Target: Thioesterase domain-containing protein, from Varibaculum.

Target sequence: MTKKLVYREEVDDPIALPDLTDPEQTSRFLRSLPDVSDKCPSAQAQLIEAMGIRFHHLAGDLMVCSMPVEGNRQTLGVLHGGANAVLGETTGSLAANYAAPKDKHAVGSNIFVTHHRPAIAGRVYCVATLAQSGRTLATYFLKIFSEDGKLTASGTHTCAFVDD

Starting binder sequence: SQELRDLIKEALPMIEEFAKENDDGDGDVFMVMFEPILEEFGADVDDPGNMSPEQAQQFKQQMQSLMDLVKKVAAQ

Folding the sequences together gives this model.
């Protein structure tokens, strides 16, 4: 089975990150980002659509995606903790595919997520930054924020580059 | 616990040796994967820190997964 990869068609211009330890700066930054999901339509997988994941910055060194809390709540009404892992996996894997060498694509190998705060409403945003890349592997730092800029989860995602 | 200390003592030299033998960046990736696990769980080689049972199980699974990946990449 051969799937045409389109992750590298539209790379966003570099942007500077604010101080992500400052919730107000983080909130302003995240809310200012456009929805660029239409730049990578082939990445719109069934789970991505089902969870309402949208793309906001598309580059191999920096990827930003978001997800609504509504539709992804656990039985007590806050964002399901596992949804953080799906958002992190999606953001990190998308970033790794933008960074992948010619004729390769990225598949997820490991994800580690620590849950810091519940998300109650609105959207959560994952910022994936390239931590290190090698010949066959790339790993990303993940930071997930609620709309008010508070860190709700963090972790790492590692992908392996495999032949198309 | 002793099991966690044994995992740390096994993993760190294996990753460091791989990094010394392979200058293609993959060794650096393994180190970046390893360091946060140690920092989060308060571990160094001789001081594994205090962990809840849930944290200990998470640490063990993460370390085993990392070590398996190192072995797989090292085997080519």
């Amino acid at each position: 089975m051969t799937k045409k990869l389109v992750y590298r068609e539209e790379v966003d211009d570099p942007i500077a990150l604010p101080d992500l330890t400052d919730p107000e700066q983080t909130s302003r930054f995240l809310r200012s980002l456009p929805d660029v999901s239409d730049k990578c339509p082939s990445a719109q997988a069934q789970l991505i659509e089902a969870m309402g994941i949208r793309f906001h910055h598309l580059a191999g060194d920096l990827m930003v995606c978001s997800m609504p809390v509504e539709g992804n709540r656990q039985t007590l009404g806050v964002l399901h903790g596992g949804a953080n892992a799906v958002l992190g996996e999606t953001t990190g894997s998308l970033a790794a595919n933008y960074a992948a060498p010619k004729d390769k694509h990225a598949v997820g190998s490991n994800i580690f997520v620590t849950h810091h705060r519940p998300a109650i409403a609105g959207r959560v945003y994952c910022v994936a930054t390239l931590a290190q890349s090698g010949r066959t592997l790339a790993t990303y730092f993940l930071k997930i924020f609620s709309e008010d800029g508070k860190l709700t989860a963090s972790g790492t995602h590692t992908c392996a580059f495999v032949d198309d | 616990s002793q099991e966690l200390r044994d995992l740390i003592k096994e993993a760190l030299p294996m990753i460091e040796e791989f990094a010394k033998e392979n200058d293609d960046g993959d060794g650096d990736v393994f180190m970046v994967m390893f360091e946060p696990i140690l920092e989060e769980f308060g571990a160094d080689v001789d001081d594994p820190g205090n962990m809840s049972p849930e944290q200990a199980q998470q640490f063990k699974q993460q370390m085993q997964s990392l070590m398996d990946l190192v072995k797989k990449v090292a085997a080519q």

Both the complexes and the binding outcomes described here were computed, with each outcome judged from a predicted interface; nothing was measured.

## Trial 1: D26E/Q62M

The starting binder served as the first reference. D26 lay at the start of helix 2 and Q62 in helix 3. The reference had no pose that could be trusted, so neither residue had a readable target contact. D26E kept the negative charge on a longer side chain, while Q62M replaced a polar amide with a flexible, nonpolar chain. Together the substitutions were expected to hurt binding, and the reference stayed. The new pose was just as uncertain, so the cause could not be assigned to either position.

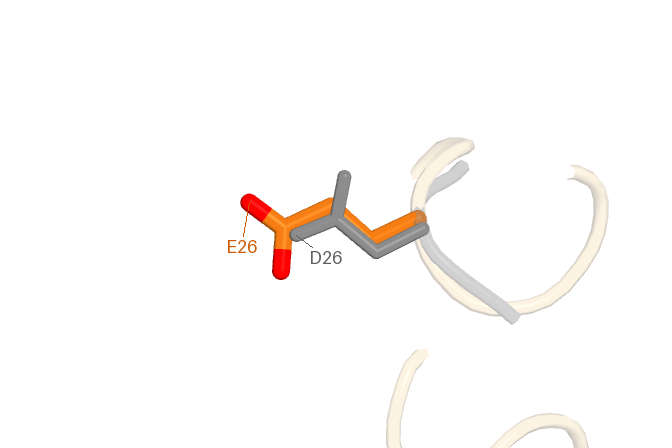
Close-up of D26E, with the old side chain gray and the new one orange, the old binder laid onto the new pose; target residues would be blue, but none is close enough to be drawn. The close-ups each come from a single predicted structure, whose polar contacts are dashed; the discussion ignores those that don't recur across predictions.

## Trial 2: V32T

V32 sat in helix 2, again without a contact that could be read. Threonine is close to valine in size but carries a hydroxyl, so the test was mostly one of polarity. On this reference the change was predicted to be damaging, and V32 was kept. T32 had no reliable placement against the target either, which left the result unexplained.

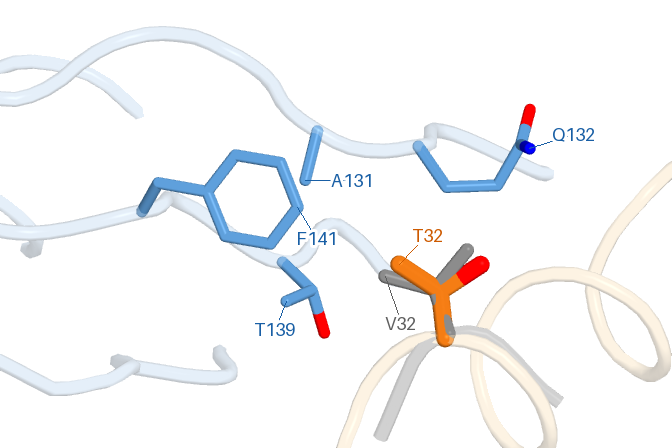
Close-up of V32T, with target residues A131, Q132, T139 and F141.

## Trial 3: V73A

V73 was near the end of helix 3, with no dependable contact to the target. Alanine stayed nonpolar but removed much of the side chain. Binding was expected to suffer from this substitution, so valine remained in the reference. A73 showed no trustworthy contact. Lost nonpolar bulk may have mattered, though the model could not show where.

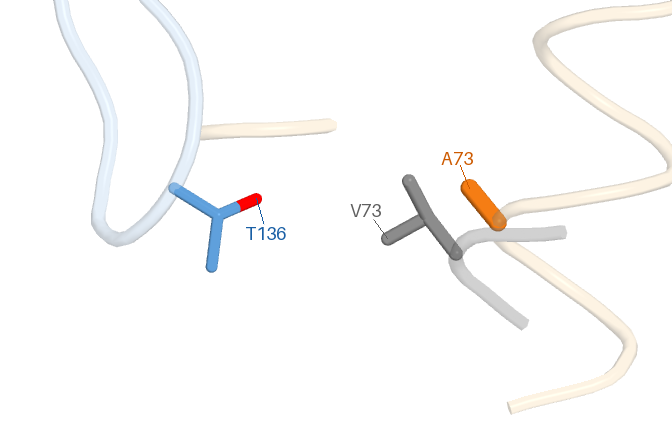
Close-up of V73A, with target residue T136.

## Trial 4: D24Y/D26E

D24 belonged to the loop just before helix 2, and D26 to the first part of that helix; neither had a settled partner on the target. D24Y exchanged a negative charge for a large aromatic ring, and D26E lengthened an acid. The pair was predicted to be damaging and was not carried forward. No reliable contact emerged for Y24 or E26, and the two effects could not be separated.

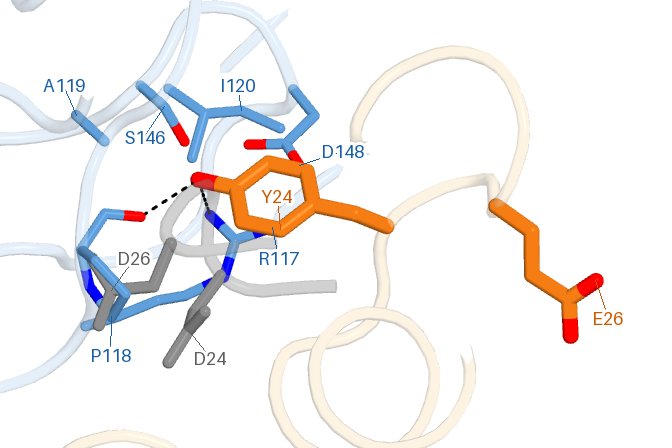
Close-up of D24Y/D26E, the old binder laid onto the new pose, with target residues R117, P118, A119, I120, S146 and D148.

## Trial 5: D28E/Q62A

D28, in helix 2, and Q62, in helix 3, had no contacts firm enough to describe. D28E preserved charge and added length; Q62A removed the amide and most of the side chain. This combination, too, was expected to hurt, and the reference was unchanged. With the pose still unsettled, the contacts gave no reason, and either substitution could have been responsible.

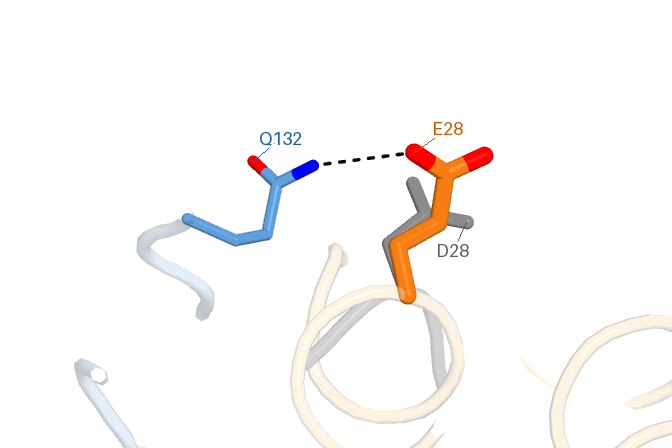
Close-up of D28E, with target residue Q132.

## Trial 6: E40D

E40 was farther along helix 2, and its role at the interface could not yet be read. Aspartate carries the same charge on a shorter side chain. Even this conservative substitution was predicted to be damaging, so E40 stayed. D40 had no dependable target contact; the shorter reach is a possible explanation, not one the pose established.

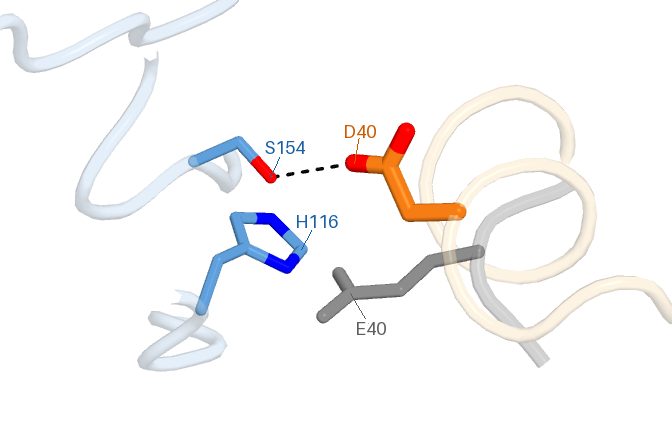
Close-up of E40D, the old binder laid onto the new pose, with target residues H116 and S154.

## Trial 7: V29L

V29 was in helix 2, its surroundings on the target still uncertain. Leucine kept the position nonpolar but made it larger. Against the reference, V29L was expected to hurt binding, and valine was retained. L29 gained no reliable contact. The added size may have been poorly accommodated, but that is only an inference.

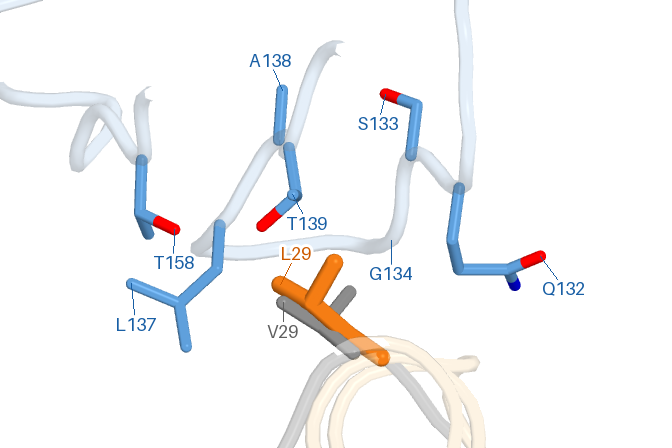
Close-up of V29L, with target residues Q132, S133, G134, L137, A138, T139 and T158.

## Trial 8: D24Q/D28E

D24 in the loop and D28 in helix 2 again started without readable contacts. D24Q removed a negative charge while keeping polarity, and D28E retained charge on a longer chain. The double substitution was predicted to be damaging, leaving both aspartates in place. Neither new residue had a trustworthy position on the target, so the contacts did not explain the loss.

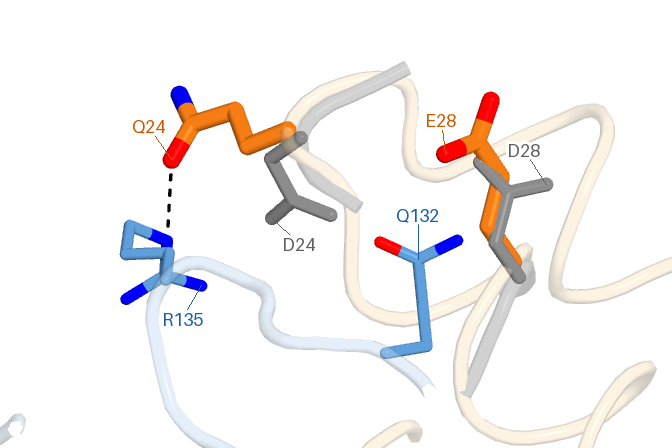
Close-up of D24Q/D28E, with target residues Q132 and R135.

## Trial 9: D26T

This trial changed D26 alone, still with no firm contact in the reference. Threonine is polar but uncharged. Its introduction was expected to hurt, and the reference kept D26. T26 had no reliable target contact. Since nothing else changed, the loss followed from this substitution, perhaps because the negative charge was useful there.

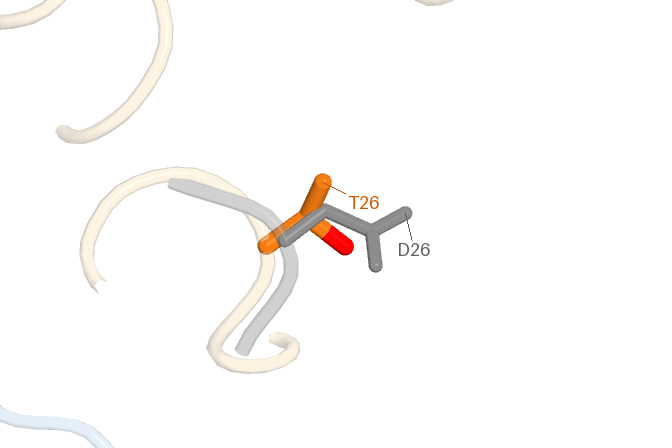
Close-up of D26T, the old binder laid onto the new pose; no target residue is close enough to be drawn.

## Trial 10: V32L/S65L

V32 in helix 2 and S65 in helix 3 had no settled target partners. V32L enlarged a nonpolar side chain; S65L put a bulky nonpolar one where a small polar one had been. The pair was predicted to be damaging and was set aside. Neither leucine made a contact that could be relied on, and the trial did not show which one mattered.

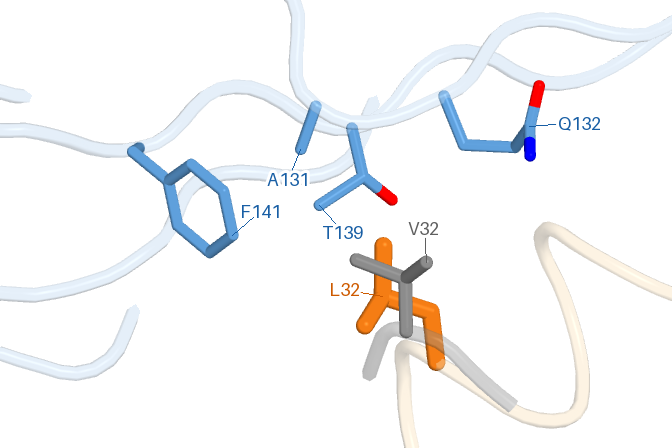
Close-up of V32L, with target residues A131, Q132, T139 and F141.

## Trial 11: D24W/M33E

D24 in the loop and M33 in helix 2 were changed together, both without readable contacts beforehand. Tryptophan brought a large aromatic ring in place of a charge, while glutamate brought charge in place of a nonpolar chain. Binding was expected to be hurt, so neither was carried forward. The pose remained unreliable and offered no way to divide the effect.

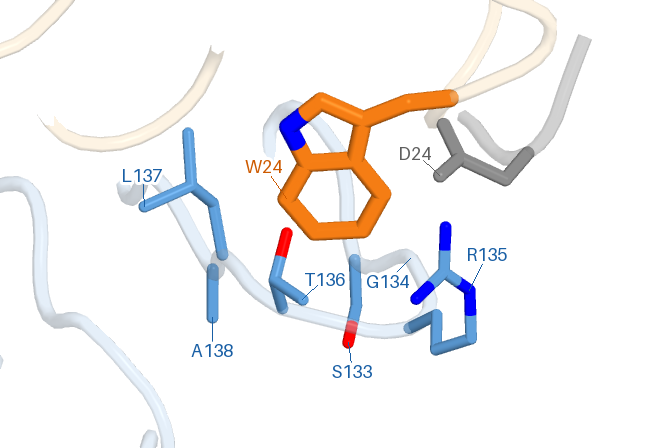
Close-up of D24W, with target residues S133, G134, R135, T136, L137 and A138.

## Trial 12: L66V

L66 was in helix 3, with no dependable contact on the target. Valine is also nonpolar but smaller. The substitution was predicted to be advantageous, and L66V entered the reference. The pose could now be read, yet V66 itself held no lasting contact with the target. The contacts therefore did not explain the gain.

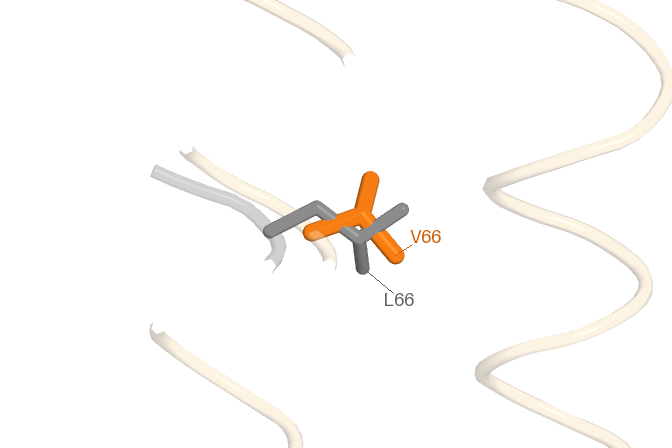
Close-up of L66V; no target residue is close enough to be drawn.

## Trial 13: D28Q

In the new reference, D28 of helix 2 rested against the target's Q132. Glutamine removed the charge but remained polar. D28Q was predicted to be tolerated, with no clear change in binding, and the reference kept D28. Q28 still met Q132. Elsewhere, V66 gained contact with F112 while D26 lost its contact with G134. A polar side chain of either kind seemed sufficient beside Q132.

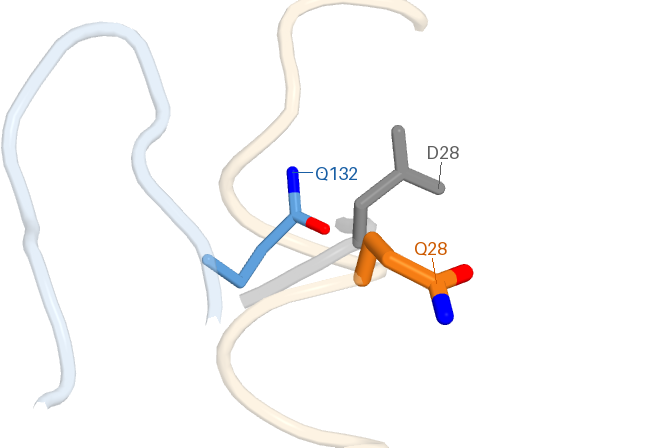
Close-up of D28Q, with target residue Q132.

## Trial 14: Q62M

Q62, in helix 3, lay against the target's F112. Methionine offered a nonpolar side chain to that aromatic ring, a pairing that looks reasonable on paper. It was nevertheless expected to hurt binding severely, and Q62 stayed. The confident placement was lost, along with any readable contact for M62. A polar residue may suit this position better, even beside F112.

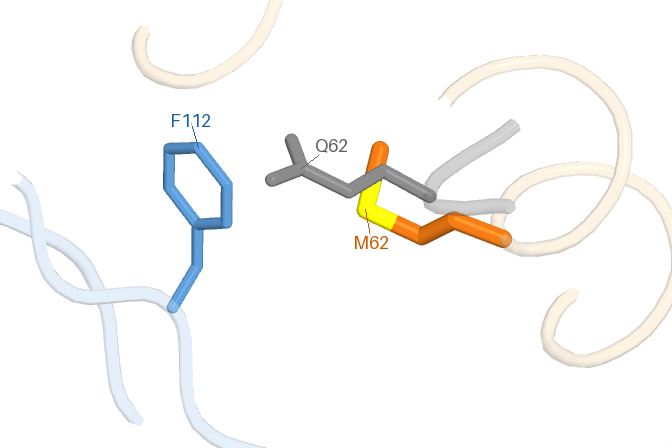
Close-up of Q62M, with target residue F112.

## Trial 15: V32T/Q62E

V32 touched the target's Q132, T139 and F141, and Q62 touched F112. V32T introduced a hydroxyl, and Q62E a negative charge. Together they were predicted to be advantageous, and both joined the reference. T32 kept Q132 and F141 but not T139; E62 remained against F112, and V66 now reached F112 too. V32T alone had been unfavorable in the starting background, and Q62E had not been tested alone, so the gain belonged to the pair.

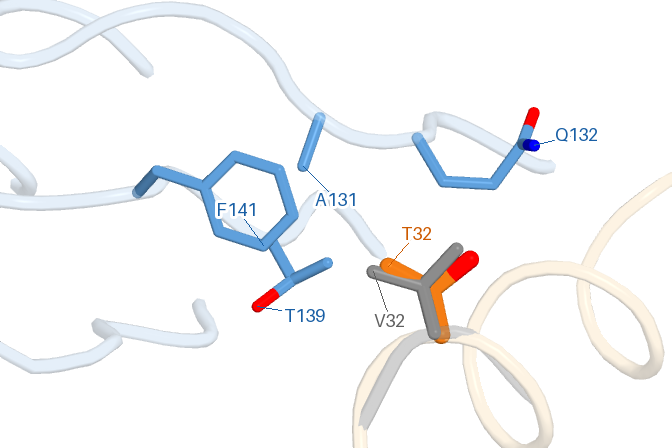
Close-up of V32T, with target residues A131, Q132, T139 and F141.

## Trial 16: D24W/M33N

D24 formed a salt bridge with the target's R135, and the two residues also shared a backbone-to-backbone hydrogen bond. M33 lay against N110 and T158. D24W removed the charge, and M33N replaced a long nonpolar chain with a short polar one. The pair was predicted to be severely damaging, and the reference held. No reliable pose survived. Loss of the charge opposite R135 probably contributed, but M33N changed at the same time.

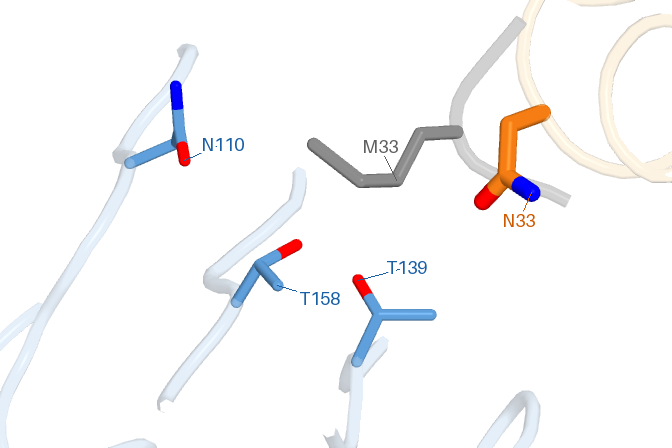
Close-up of M33N, the variant laid onto the earlier design's pose, with target residues N110, T139 and T158.

## Trial 17: S65E

S65, in helix 3, hydrogen-bonded to the target's N110 and lay against F112. Glutamate was much larger and negatively charged. A large loss in binding was expected from this single substitution, so serine remained. E65 had no dependable contacts, and the pose was no longer trustworthy. The likeliest reason was limited room for a bigger side chain.

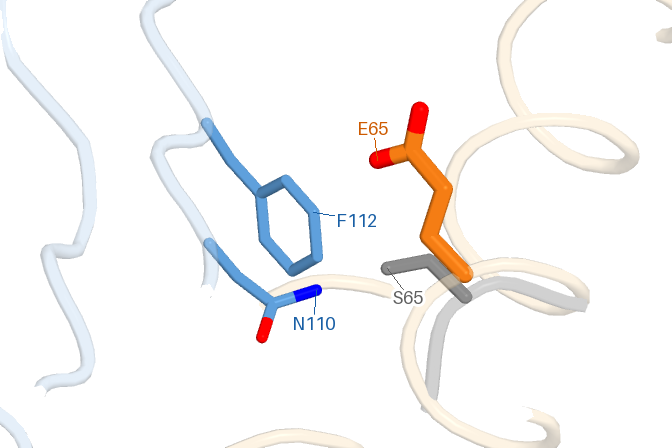
Close-up of S65E, the variant laid onto the earlier design's pose, with target residues N110 and F112.

## Trial 18: P36A

P36, within helix 2, had only a marginal contact with the target's F141. Alanine is small and nonpolar, and it lacks proline's backbone-linked ring. P36A was predicted to be strongly advantageous and became part of the reference. A36 made slight contact with F141 and T156, too little to account for the size of the gain. Alanine generally suits a helix better than proline, which may have helped.

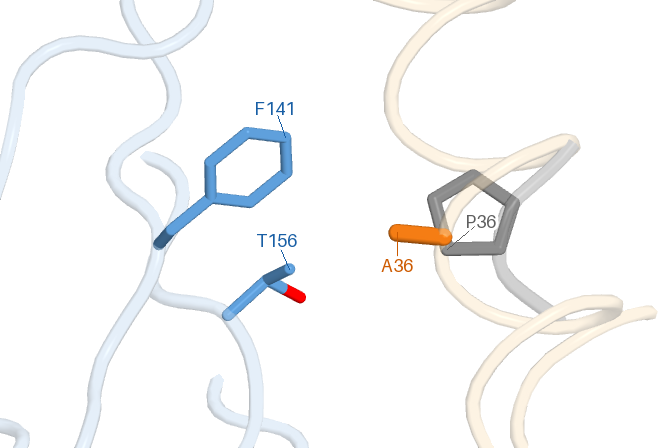
Close-up of P36A, with target residues F141 and T156.

## Trial 19: V29N

V29, in helix 2, touched the target's Q132, S133, L137 and T139. Asparagine is similar in size but polar. The substitution was expected to hurt binding severely, and V29 was kept. N29 held on to Q132 and L137, and its side chain hydrogen-bonded to the backbone of L137, but S133 and T139 were lost. S65 gained a hydrogen bond to N110, while T32 lost A131, Q132 and T139. The new polar contacts evidently did not make up for the lost nonpolar surface.

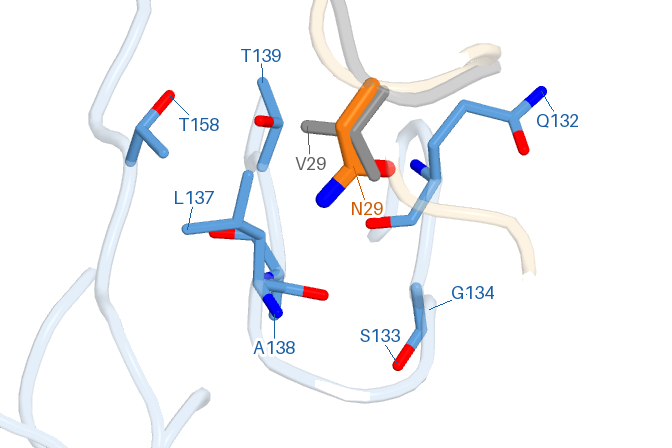
Close-up of V29N, with target residues Q132, S133, G134, L137, A138, T139 and T158.

## The final reference

The best design was the reference from trial 18, carrying V32T/P36A/Q62E/L66V. It was predicted to bind far better than the starting binder, with a confident interface.

Final binder sequence: SQELRDLIKEALPMIEEFAKENDDGDGDVFMTMFEAILEEFGADVDDPGNMSPEQAQQFKQEMQSVMDLVKKVAAQ

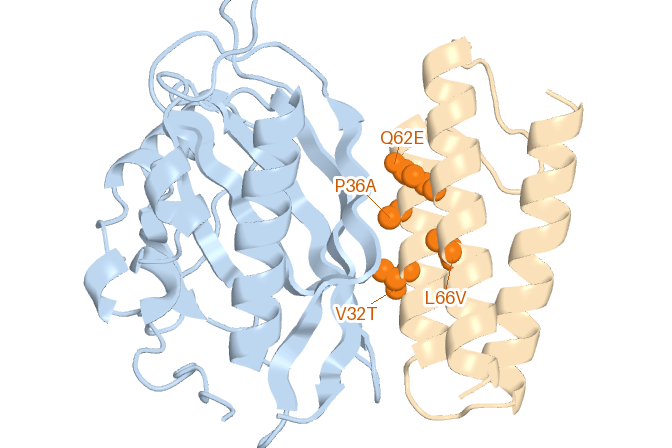
The whole final complex, with the target pale blue, the binder pale orange, and the side chains that differ from the start shown as orange spheres.

## What this target wants from a binder

The predictions favor an acidic start to helix 2. D24 pairs with the target's R135, and the side chain of D26 hydrogen-bonds to T136 and to the backbone of R135, T136 and L137. D26T alone was unfavorable; the replacements at D24 were always tested with a second substitution, so their share is less certain. At 28, beside Q132, aspartate and glutamine performed alike.

Farther along helix 2, the predictions favor a compact nonpolar residue at 29, where both leucine and asparagine fared worse. M33 supplies a long nonpolar side chain against N110, F112, T139 and T158; its polar replacements lost, though only alongside D24W. F30 and I37 add nonpolar contact with L137 and F112, but were never varied. Alanine is preferred to proline at 36, and glutamate to aspartate at 40, where E40 hydrogen-bonds to S154.

Helix 3 covers F112 with E62, S65 and V66. Here the predictions favor a polar residue at 62, a small one at 65 and valine at 66. Q62M and S65E were each severely unfavorable alone. Threonine at 32 is supported only together with Q62E. What to avoid, then, is losing the acids near R135, placing polarity at 29, or adding bulk at 65.